# Fitting a nanobody to a Legionellales antitoxin domain

A tyrosine sits in a loop at this binding site, offering an aromatic face and a hydroxyl group beside a patch of largely nonpolar helical surface. It belongs to the target, an antitoxin Xre/MbcA/ParS-like toxin-binding domain-containing protein from Legionellales.

Target sequence: MNISENIQPRKNLVLTKAFCNLAKFYSLTGKDIKHITGISEAGFTRLNQGVKFISPDTKEGEMALLLLRVYRSLNSLVGNNHEKAKRWLNSRNQYFKKTPLEEMATVAGLVSVVNYLDAMRGKL

Starting nanobody: EVQLVESGGGLVQPGGSLRLSCAASGRTDGVFAMAWFRQAPGQEREFVAGILINLDVDLYADSVRGRFTNSRDNSKNTLYLQMNSLRAEDTAVYYCAAVEVTRDPRTGGPKLYEYWGQGTLVTVSS

The predicted pose of the binder on its target:
């Protein structure tokens, strides 16, 4: 049974909608999405149009899941205040020596932001 | 390497007000959170109010919401707690705490440090 035949459309649809909402809530551009996940700008457009879905079984899907973890942790910390979340993403953070958005442009940096936010949530 | 010094405690009548200050010094760049805790005799230390500094998020215990307001100056080195409508059950030693995040050289990930002040006594009594 191949992966495409075993894709669960409802799960991938939910994942794709959550990802696209994240990008909207944080005002992420197609270039931001490409730098963070590897999903092309054209691919991101098709996700938003509902004609493509994210599969967690791909490298791009794994990166999208990590970005969703960032969203969930950060959104929890700011109490759904997307403006405060956006300010944090775009402000220089001493721990990263750059903005968290810039840090997330590499795989290691994306994981670093996930770990940072998880540590903050665990302390609170 | 973060030092916290509280001030502003004292004796006040029920319904009165006090303003506590917590001055932070030392290696404050990595401090991501500051908070007030209090401990009454025979009780465990309890969270009162706090701020997530870089996120600009204020947090309050339910028992003080609406009566206490935390704030910080623009330098982000001093945390204040404005306490209004004080009640006898607010009597406690109030402690300032800070949480610093650093990069752990052993793991490469975040490492958290807690710092505490010496406390300032607030007594609410007729």
């Amino acid at each position: 049974m191949n992966i495409s035949e075993n894709i669960q459309p409802r799960k991938n649809l939910v994942l794709t909608k959550a990802f696209c909402n994240l990008a909207k809530f944080y005002s992420l551009t197609g270039k931001d999405i490409k730098h963070i996940t590897g999903i092309s700008e054209a691919g991101f457009t098709r996700l938003n149009q509902g004609v493509k879905f994210i599969s967690p079984d791909t490298k791009e899907g794994e990166m999208a899941l990590l970005l969703l973890r960032v969203y969930r942790s950060l959104n929890s910390l700011v109490g759904n205040n997307h403006e405060k979340a956006k300010r944090w993403l775009n402000s220089r953070n001493q721990y990263f020596k750059k903005t968290p958005l810039e840090e997330m442009a590499t795989v290691a940096g994306l994981v670093s932001v996930v770990n940072y936010l998880d540590a903050m949530r665990g302390k609170l | 390497e973060v030092q916290l010094v509280e001030s502003g405690g004292g004796l006040v009548q029920p319904g009165g007000s006090l303003r506590l200050s917590c001055a932070a010094s030392g290696r404050t760049d990595g401090v991501f959170a500051m908070a007030w805790f209090r401990q009454a005799p025979g009780q465990e230390r309890e969270f009162v109010a706090g701020i997530l500094i870089n996120l600009d998020v204020d947090l309050y215990a339910d028992s003080v919401r609406g009566r206490f307001t935390n704030s910080r100056d623009n330098s982000k080195n001093t945390l204040y707690l404005q306490m209004n409508s004080l009640r006898a059950e607010d009597t406690a030693v109030y402690y300032c705490a800070a949480v610093e995040v650093t990069r752990d050289p052993r793991t490469g990930g975040p490492k958290l440090y807690e710092y505490w002040g010496q406390g300032t006594l607030v007594t609410v009594s007729s």

Numbering runs sequentially along each chain, without an antibody scheme. Every structure and change in binding described here was computed, and none was measured.

Initially, the binder's CDR3 loop lay against that tyrosine, Tyr95, and the target's helix around Ala119. CDR2 covered the target's Leu77, Val78 and Trp88, while CDR1 reached its Met120. Each candidate was made from, and compared with, the best design so far, called the parent.

## 1. G30L and N54Q

When G30L and N54Q were introduced, predicted binding improved. In CDR1, Gly30 had only grazed the target's Gln94, whereas leucine rested against Gln94 and Tyr95. In CDR2, Asn54 had skimmed the target's Trp88 and Asn93, whereas glutamine hydrogen-bonded to both and to Tyr116. Extra reach plausibly helped at either position. This candidate became the parent.

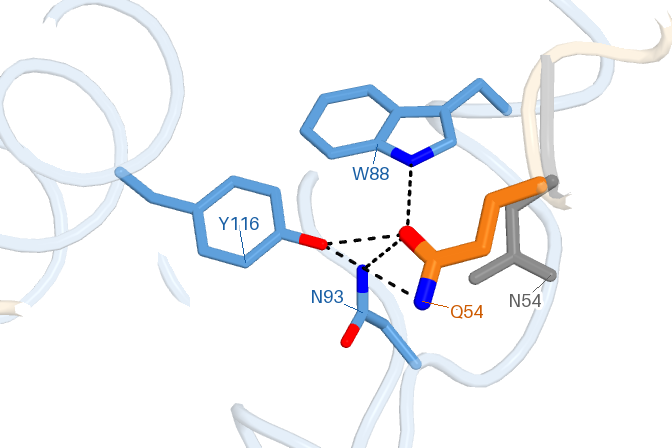
N54Q near the target's Trp88, Asn93 and Tyr116, with the old side chain gray, the new one orange and target residues blue. Here and below, any dashes link polar atoms that lie close in one sampled model; the text follows the consensus of the predictions, so the two can differ.

## 2. D29I and P110S

The D29I, P110S candidate was predicted to bind far less avidly than the parent. Asp29 in CDR1 had touched the target's Gln94, and Pro110 in CDR3 its Asn115 and Ala119. No reliable pose emerged. Losing proline's rigid ring may have loosened CDR3, though D29I could also have contributed.

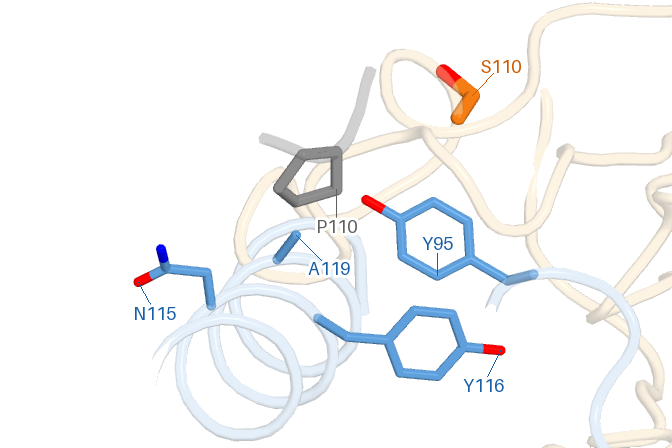
P110S, laid onto the parent's pose, near the target's Asn115 and Ala119.

## 3. L55I

The modelled interaction suffered greatly with L55I. Both side chains nestled against the target's Leu77, Val78 and Trp88, so the contacts do not explain the loss. Isoleucine branches closer to the backbone, which may suit this greasy patch or the CDR2 turn poorly.

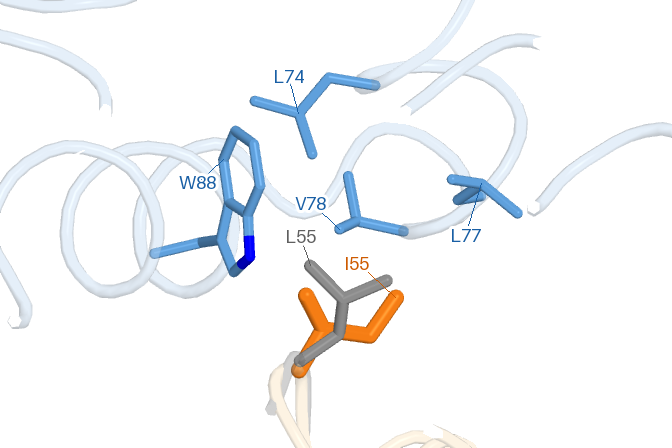
L55I beside the target's Leu77, Val78 and Trp88.

## 4. R103E and P110V

For R103E with P110V, binding was expected to fall steeply. In the parent's CDR3, Arg103 lay on the target's Tyr95 and Pro110 on its Asn115 and Ala119. The candidate could not be placed with confidence. Reversing a charge near the target's own Glu103 and removing the proline were both plausible causes.

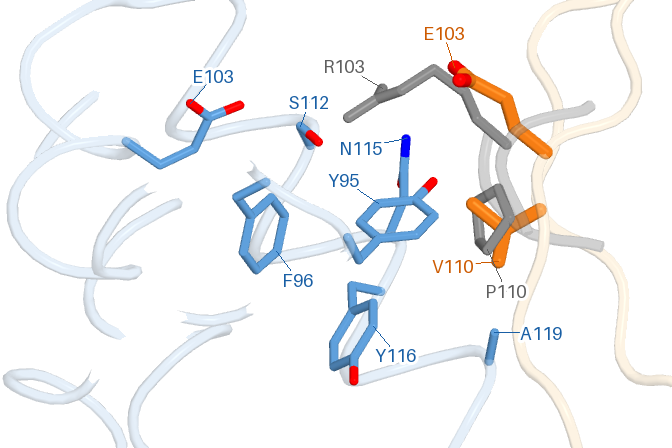
R103E and P110V, laid onto the parent's pose, near the target's Tyr95, Glu103, Asn115 and Ala119.

## 5. D29E and G108L

With D29E and G108L, predicted binding appeared greatly diminished. Asp29 had met the target's Gln94, and Gly108 in CDR3 had brushed its Tyr95. The new pose was too uncertain to interpret, and this candidate alone could not separate the mutations.

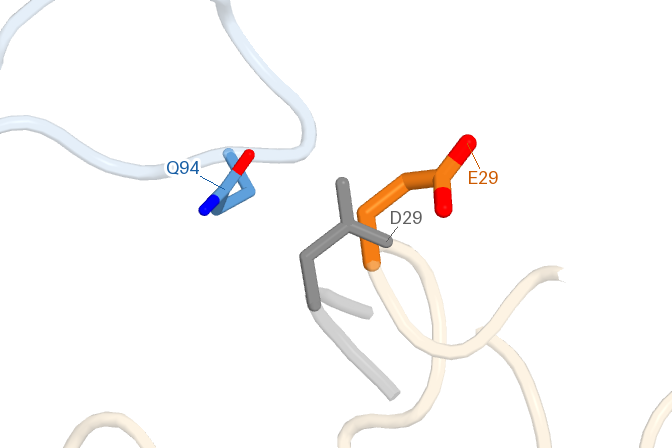
D29E near the target's Gln94.

## 6. A33F

A33F brought a large deterioration in computed binding. Ala33 in CDR1 had made no consistent target contact. Phenylalanine met the target's Val14, Lys17 and Ala18, but with the nanobody in a different pose. The bulky ring may have been incompatible with the original arrangement.

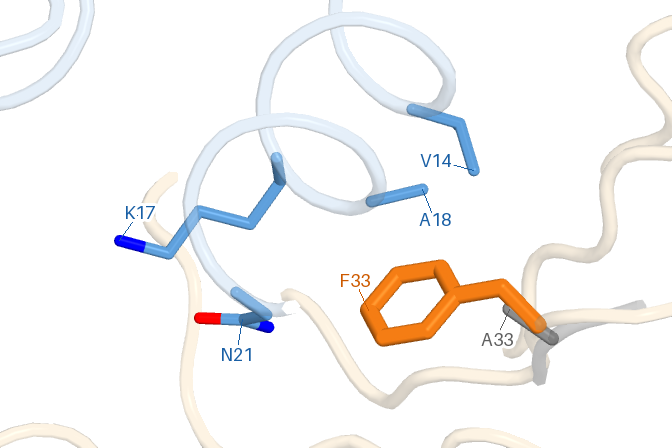
A33F near the target's Val14, Lys17 and Ala18, with the old binder laid onto the new pose.

## 7. D29E

When D29E was introduced alone, predicted binding held steady, and the parent was kept. Glutamate leaned on the target's Gln94 just as aspartate had. This pointed to G108L as the likely problem in candidate 5, perhaps because CDR3 needs a backbone shape that glycine adopts easily.

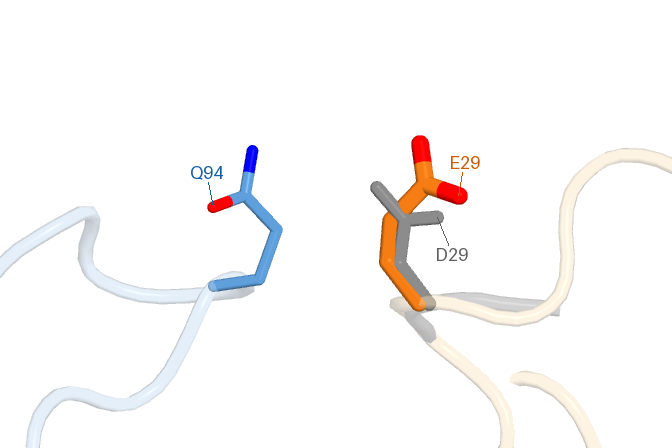
D29E beside the target's Gln94.

## 8. D29N and F32M

The D29N, F32M candidate was expected to bind about as well as the parent, which it did not replace. In CDR1, asparagine only skimmed the target's Gln94, while methionine preserved Phe32's contact with its Met120. The binder's Leu52 and Leu55 also reached Met120. Its Gln54 settled against Asn93 but lost hydrogen bonds to Trp88 and Tyr116, so gains and losses may have cancelled.

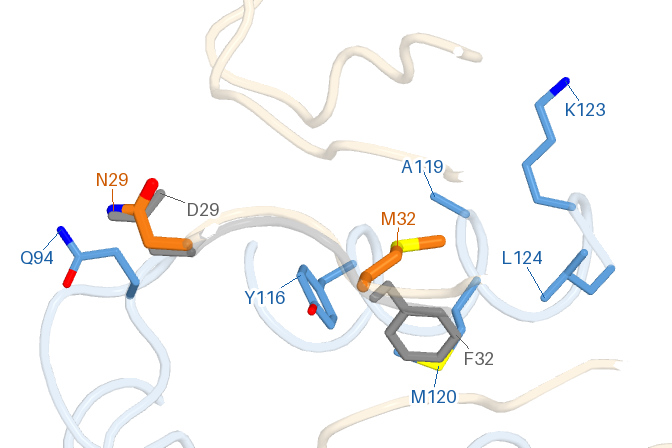
D29N and F32M near the target's Gln94 and Met120.

## 9. D29Y and L112W

The predicted interaction suffered badly with D29Y and L112W. Tyrosine kept Asp29's contact with the target's Gln94. In CDR3, tryptophan kept Leu112's contacts with the target's Met120 and Lys123 and added Ala119. Nothing here explains the decline, although either large ring may have been awkward to accommodate.

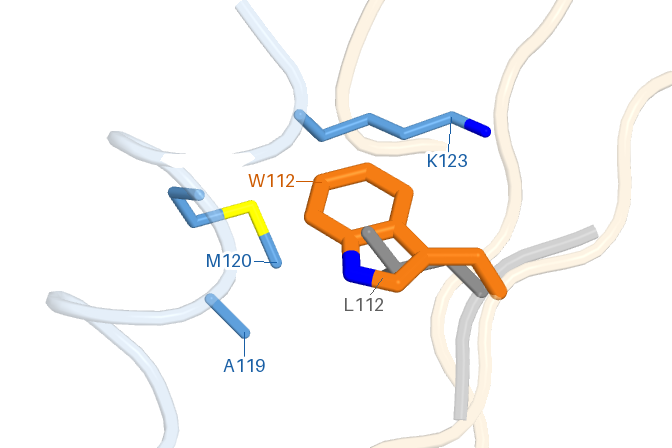
L112W beside the target's Ala119, Met120 and Lys123.

## 10. L55A and R103Y

For L55A with R103Y, the model expected binding to drop sharply, and it found no dependable pose. Alanine was probably too small to cover the target's Leu77, Val78 and Trp88 as Leu55 had. Replacing Arg103, which had rested on the target's Tyr95, may have added to the loss.

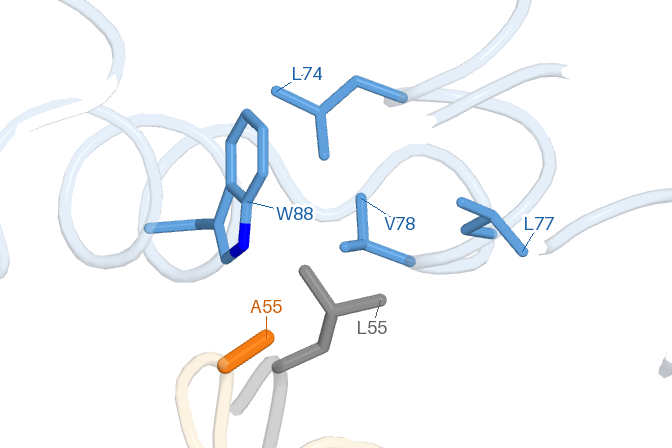
L55A near the target's Leu77, Val78 and Trp88.

## 11. L112K

In the presence of L112K, predicted binding appeared enhanced. Leucine had leaned on the target's Met120 and Lys123, whereas lysine hydrogen-bonded to the backbone of Ala119. Carbonyls near a helix end often lack partners, which may explain why an amine suited this spot. The binder's Pro110 gained contact with Tyr95 and Tyr116, while its Val99 and Glu114 let go of Lys123, giving up a salt bridge. This candidate became the parent.

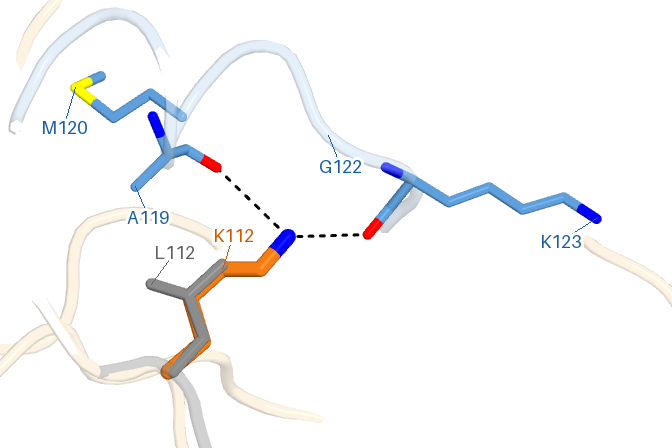
L112K beside the target's Ala119, Met120 and Lys123.

## 12. T102S

T102S left computed binding about level, so the parent stayed. Threonine and serine at this CDR3 position both just brushed the target's Tyr95, suggesting that the lost methyl group contributed little.

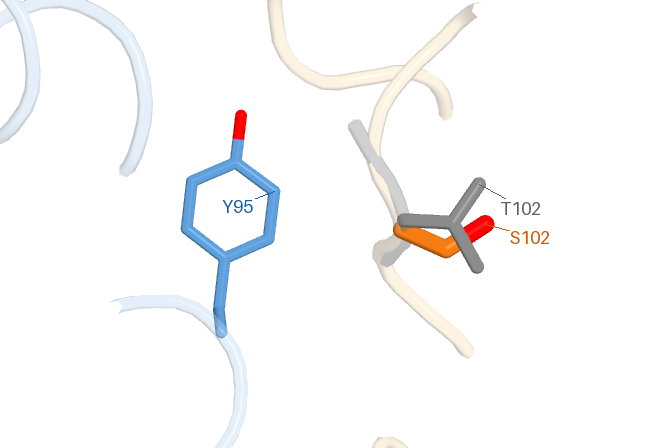
T102S near the target's Tyr95.

## 13. F32Y and V101M

When F32Y and V101M were introduced, modelled binding improved. Tyrosine kept Phe32's contact with the target's Met120. In CDR3, Val101 had touched the target's Tyr95 and Tyr116, and the longer, flexible methionine extended to Ala119 and Met120 as well. Fuller packing is a plausible explanation, although neither mutation was tested alone.

Elsewhere, the binder's Arg103 formed a salt bridge with the target's Glu103, and Lys112 settled against Ala119. The binder's Gln54 traded hydrogen bonds to Trp88 and Tyr116 for bonding to the Arg92 backbone, and Pro110 left Tyr116. This candidate became the parent.

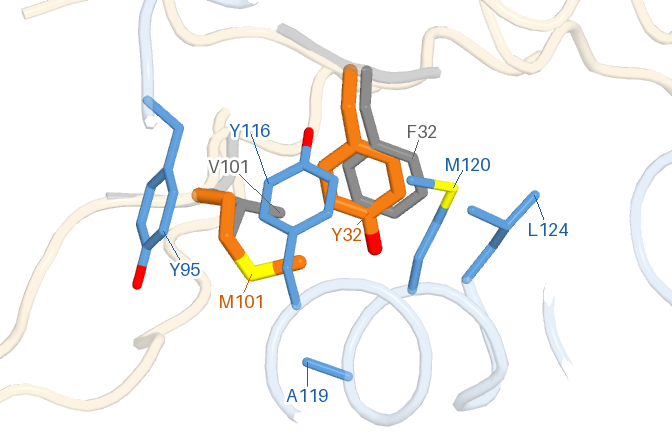
F32Y and V101M near the target's Tyr95, Tyr116, Ala119 and Met120.

## 14. G108N and P110T

The G108N, P110T candidate was predicted to bind far more weakly than the parent. Gly108 had grazed the target's Tyr95, and Pro110 had sat on its Asn115 and Ala119. No trustworthy pose remained. Glycine and proline both shape loops, so either replacement could have disturbed CDR3.

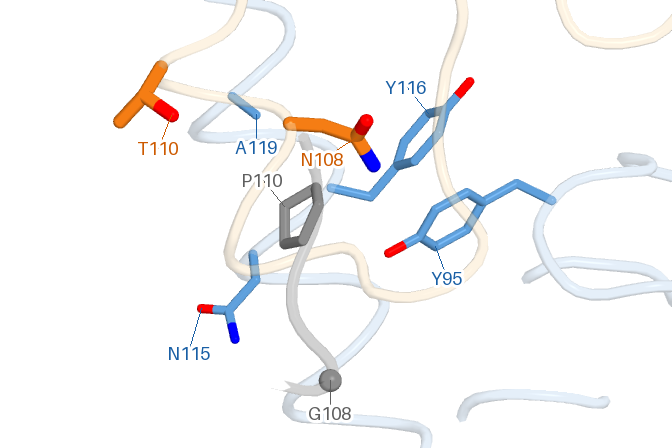
G108N and P110T, laid onto the parent's pose, near the target's Tyr95, Asn115 and Ala119.

## 15. Q54Y and R103G

The modelled interaction suffered with Q54Y and R103G. Tyrosine lost Gln54's hydrogen bonds to the target's Arg92 backbone and Asn93, and only brushed Trp88. Glycine barely reached the target's Tyr95 and lost arginine's salt bridge to Glu103 and hydrogen bond to Ser112. The binder's Arg106 took over the salt bridge, and its Pro105 met Tyr95 and Phe96, perhaps cushioning the loss.

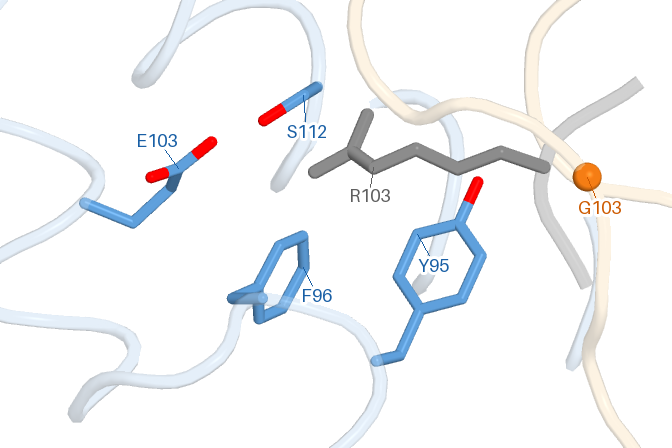
R103G near the target's Tyr95, Glu103 and Ser112.

## 16. D29T and P110W

For D29T with P110W, binding was expected to fall a long way. Threonine scarcely reached the target's Gln94. Tryptophan kept proline's contact with the target's Asn115 but exchanged Ala119 for Tyr95 and Tyr116. The binder's Leu30 gained a backbone hydrogen bond to Tyr95 but left Gln94, Gln54 lost its bond to Arg92, and Leu55 left Val78. The large ring may have shifted the whole interface.

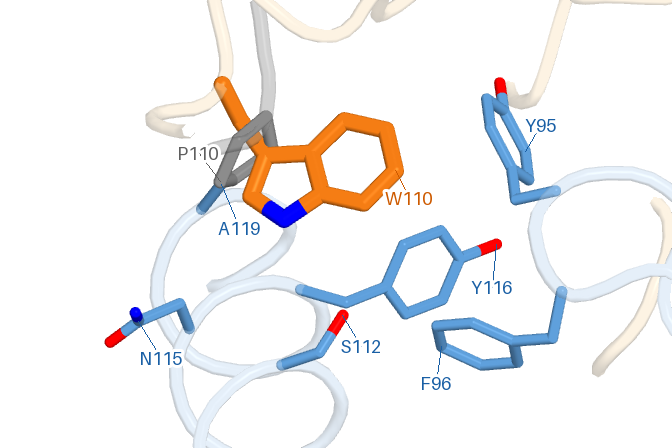
P110W among the target's Tyr95, Asn115, Tyr116 and Ala119.

## 17. Q54R and G108Q

With Q54R and G108Q, predicted binding appeared much diminished, and the pose was unresolved. Gln54 had hydrogen-bonded to the target's Arg92 backbone and Asn93, and Gly108 had skimmed its Tyr95. Arginine may have been repelled by Arg92, but replacing Gly108 had also accompanied large losses earlier.

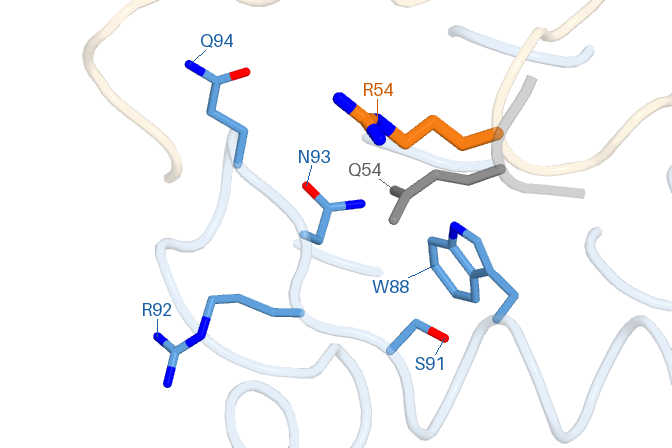
Q54R near the target's Arg92 and Asn93.

## What this target wants from a binder

Candidate 13 was the best overall, carrying G30L, F32Y, N54Q, V101M and L112K. It was predicted to bind far better than the starting nanobody, with a confidently modelled interface.

Final sequence: EVQLVESGGGLVQPGGSLRLSCAASGRTDLVYAMAWFRQAPGQEREFVAGILIQLDVDLYADSVRGRFTNSRDNSKNTLYLQMNSLRAEDTAVYYCAAVEMTRDPRTGGPKKYEYWGQGTLVTVSS

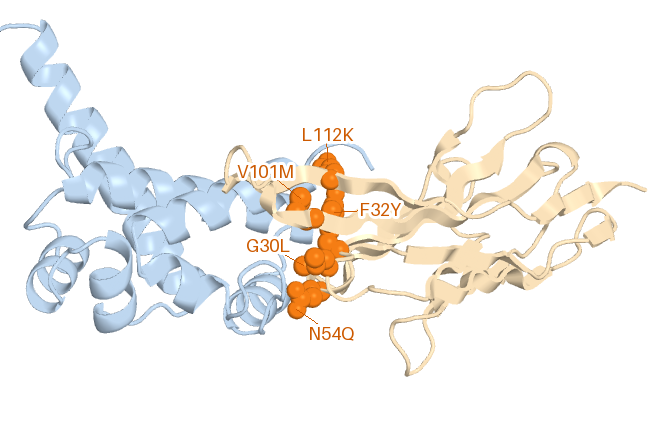
The final complex, with the target pale blue, the binder pale orange and side chains that differ from the start as orange spheres.

The predictions favor nonpolar cover for the target's helices. The binder's Leu55 lay on Leu77, Val78, Trp88 and Met120, supported by Val57, and even isoleucine was a poor substitute. A long, flexible side chain at binder position 101 spanned Tyr95, Tyr116, Ala119 and Met120. Leu30 flanked the target's Tyr95, Tyr32 covered its Met120, and framework Phe37 and Phe47 met its Leu124.

Around this core, they favor polar side chains with reach: glutamine at binder position 54 for the Arg92 backbone and Asn93, arginine at 103 for the target's Glu103 and Ser112, and lysine at 112 for the Ala119 backbone. The binder's Asp56 added a backbone hydrogen bond to Lys84.

Conservative changes at binder positions 29 and 102 were tolerated. The predictions argue against bulk at 33 and against replacing Gly108 or Pro110, though those two were only ever changed alongside another mutation. Extra contacts from large aromatic rings did not by themselves improve predicted binding.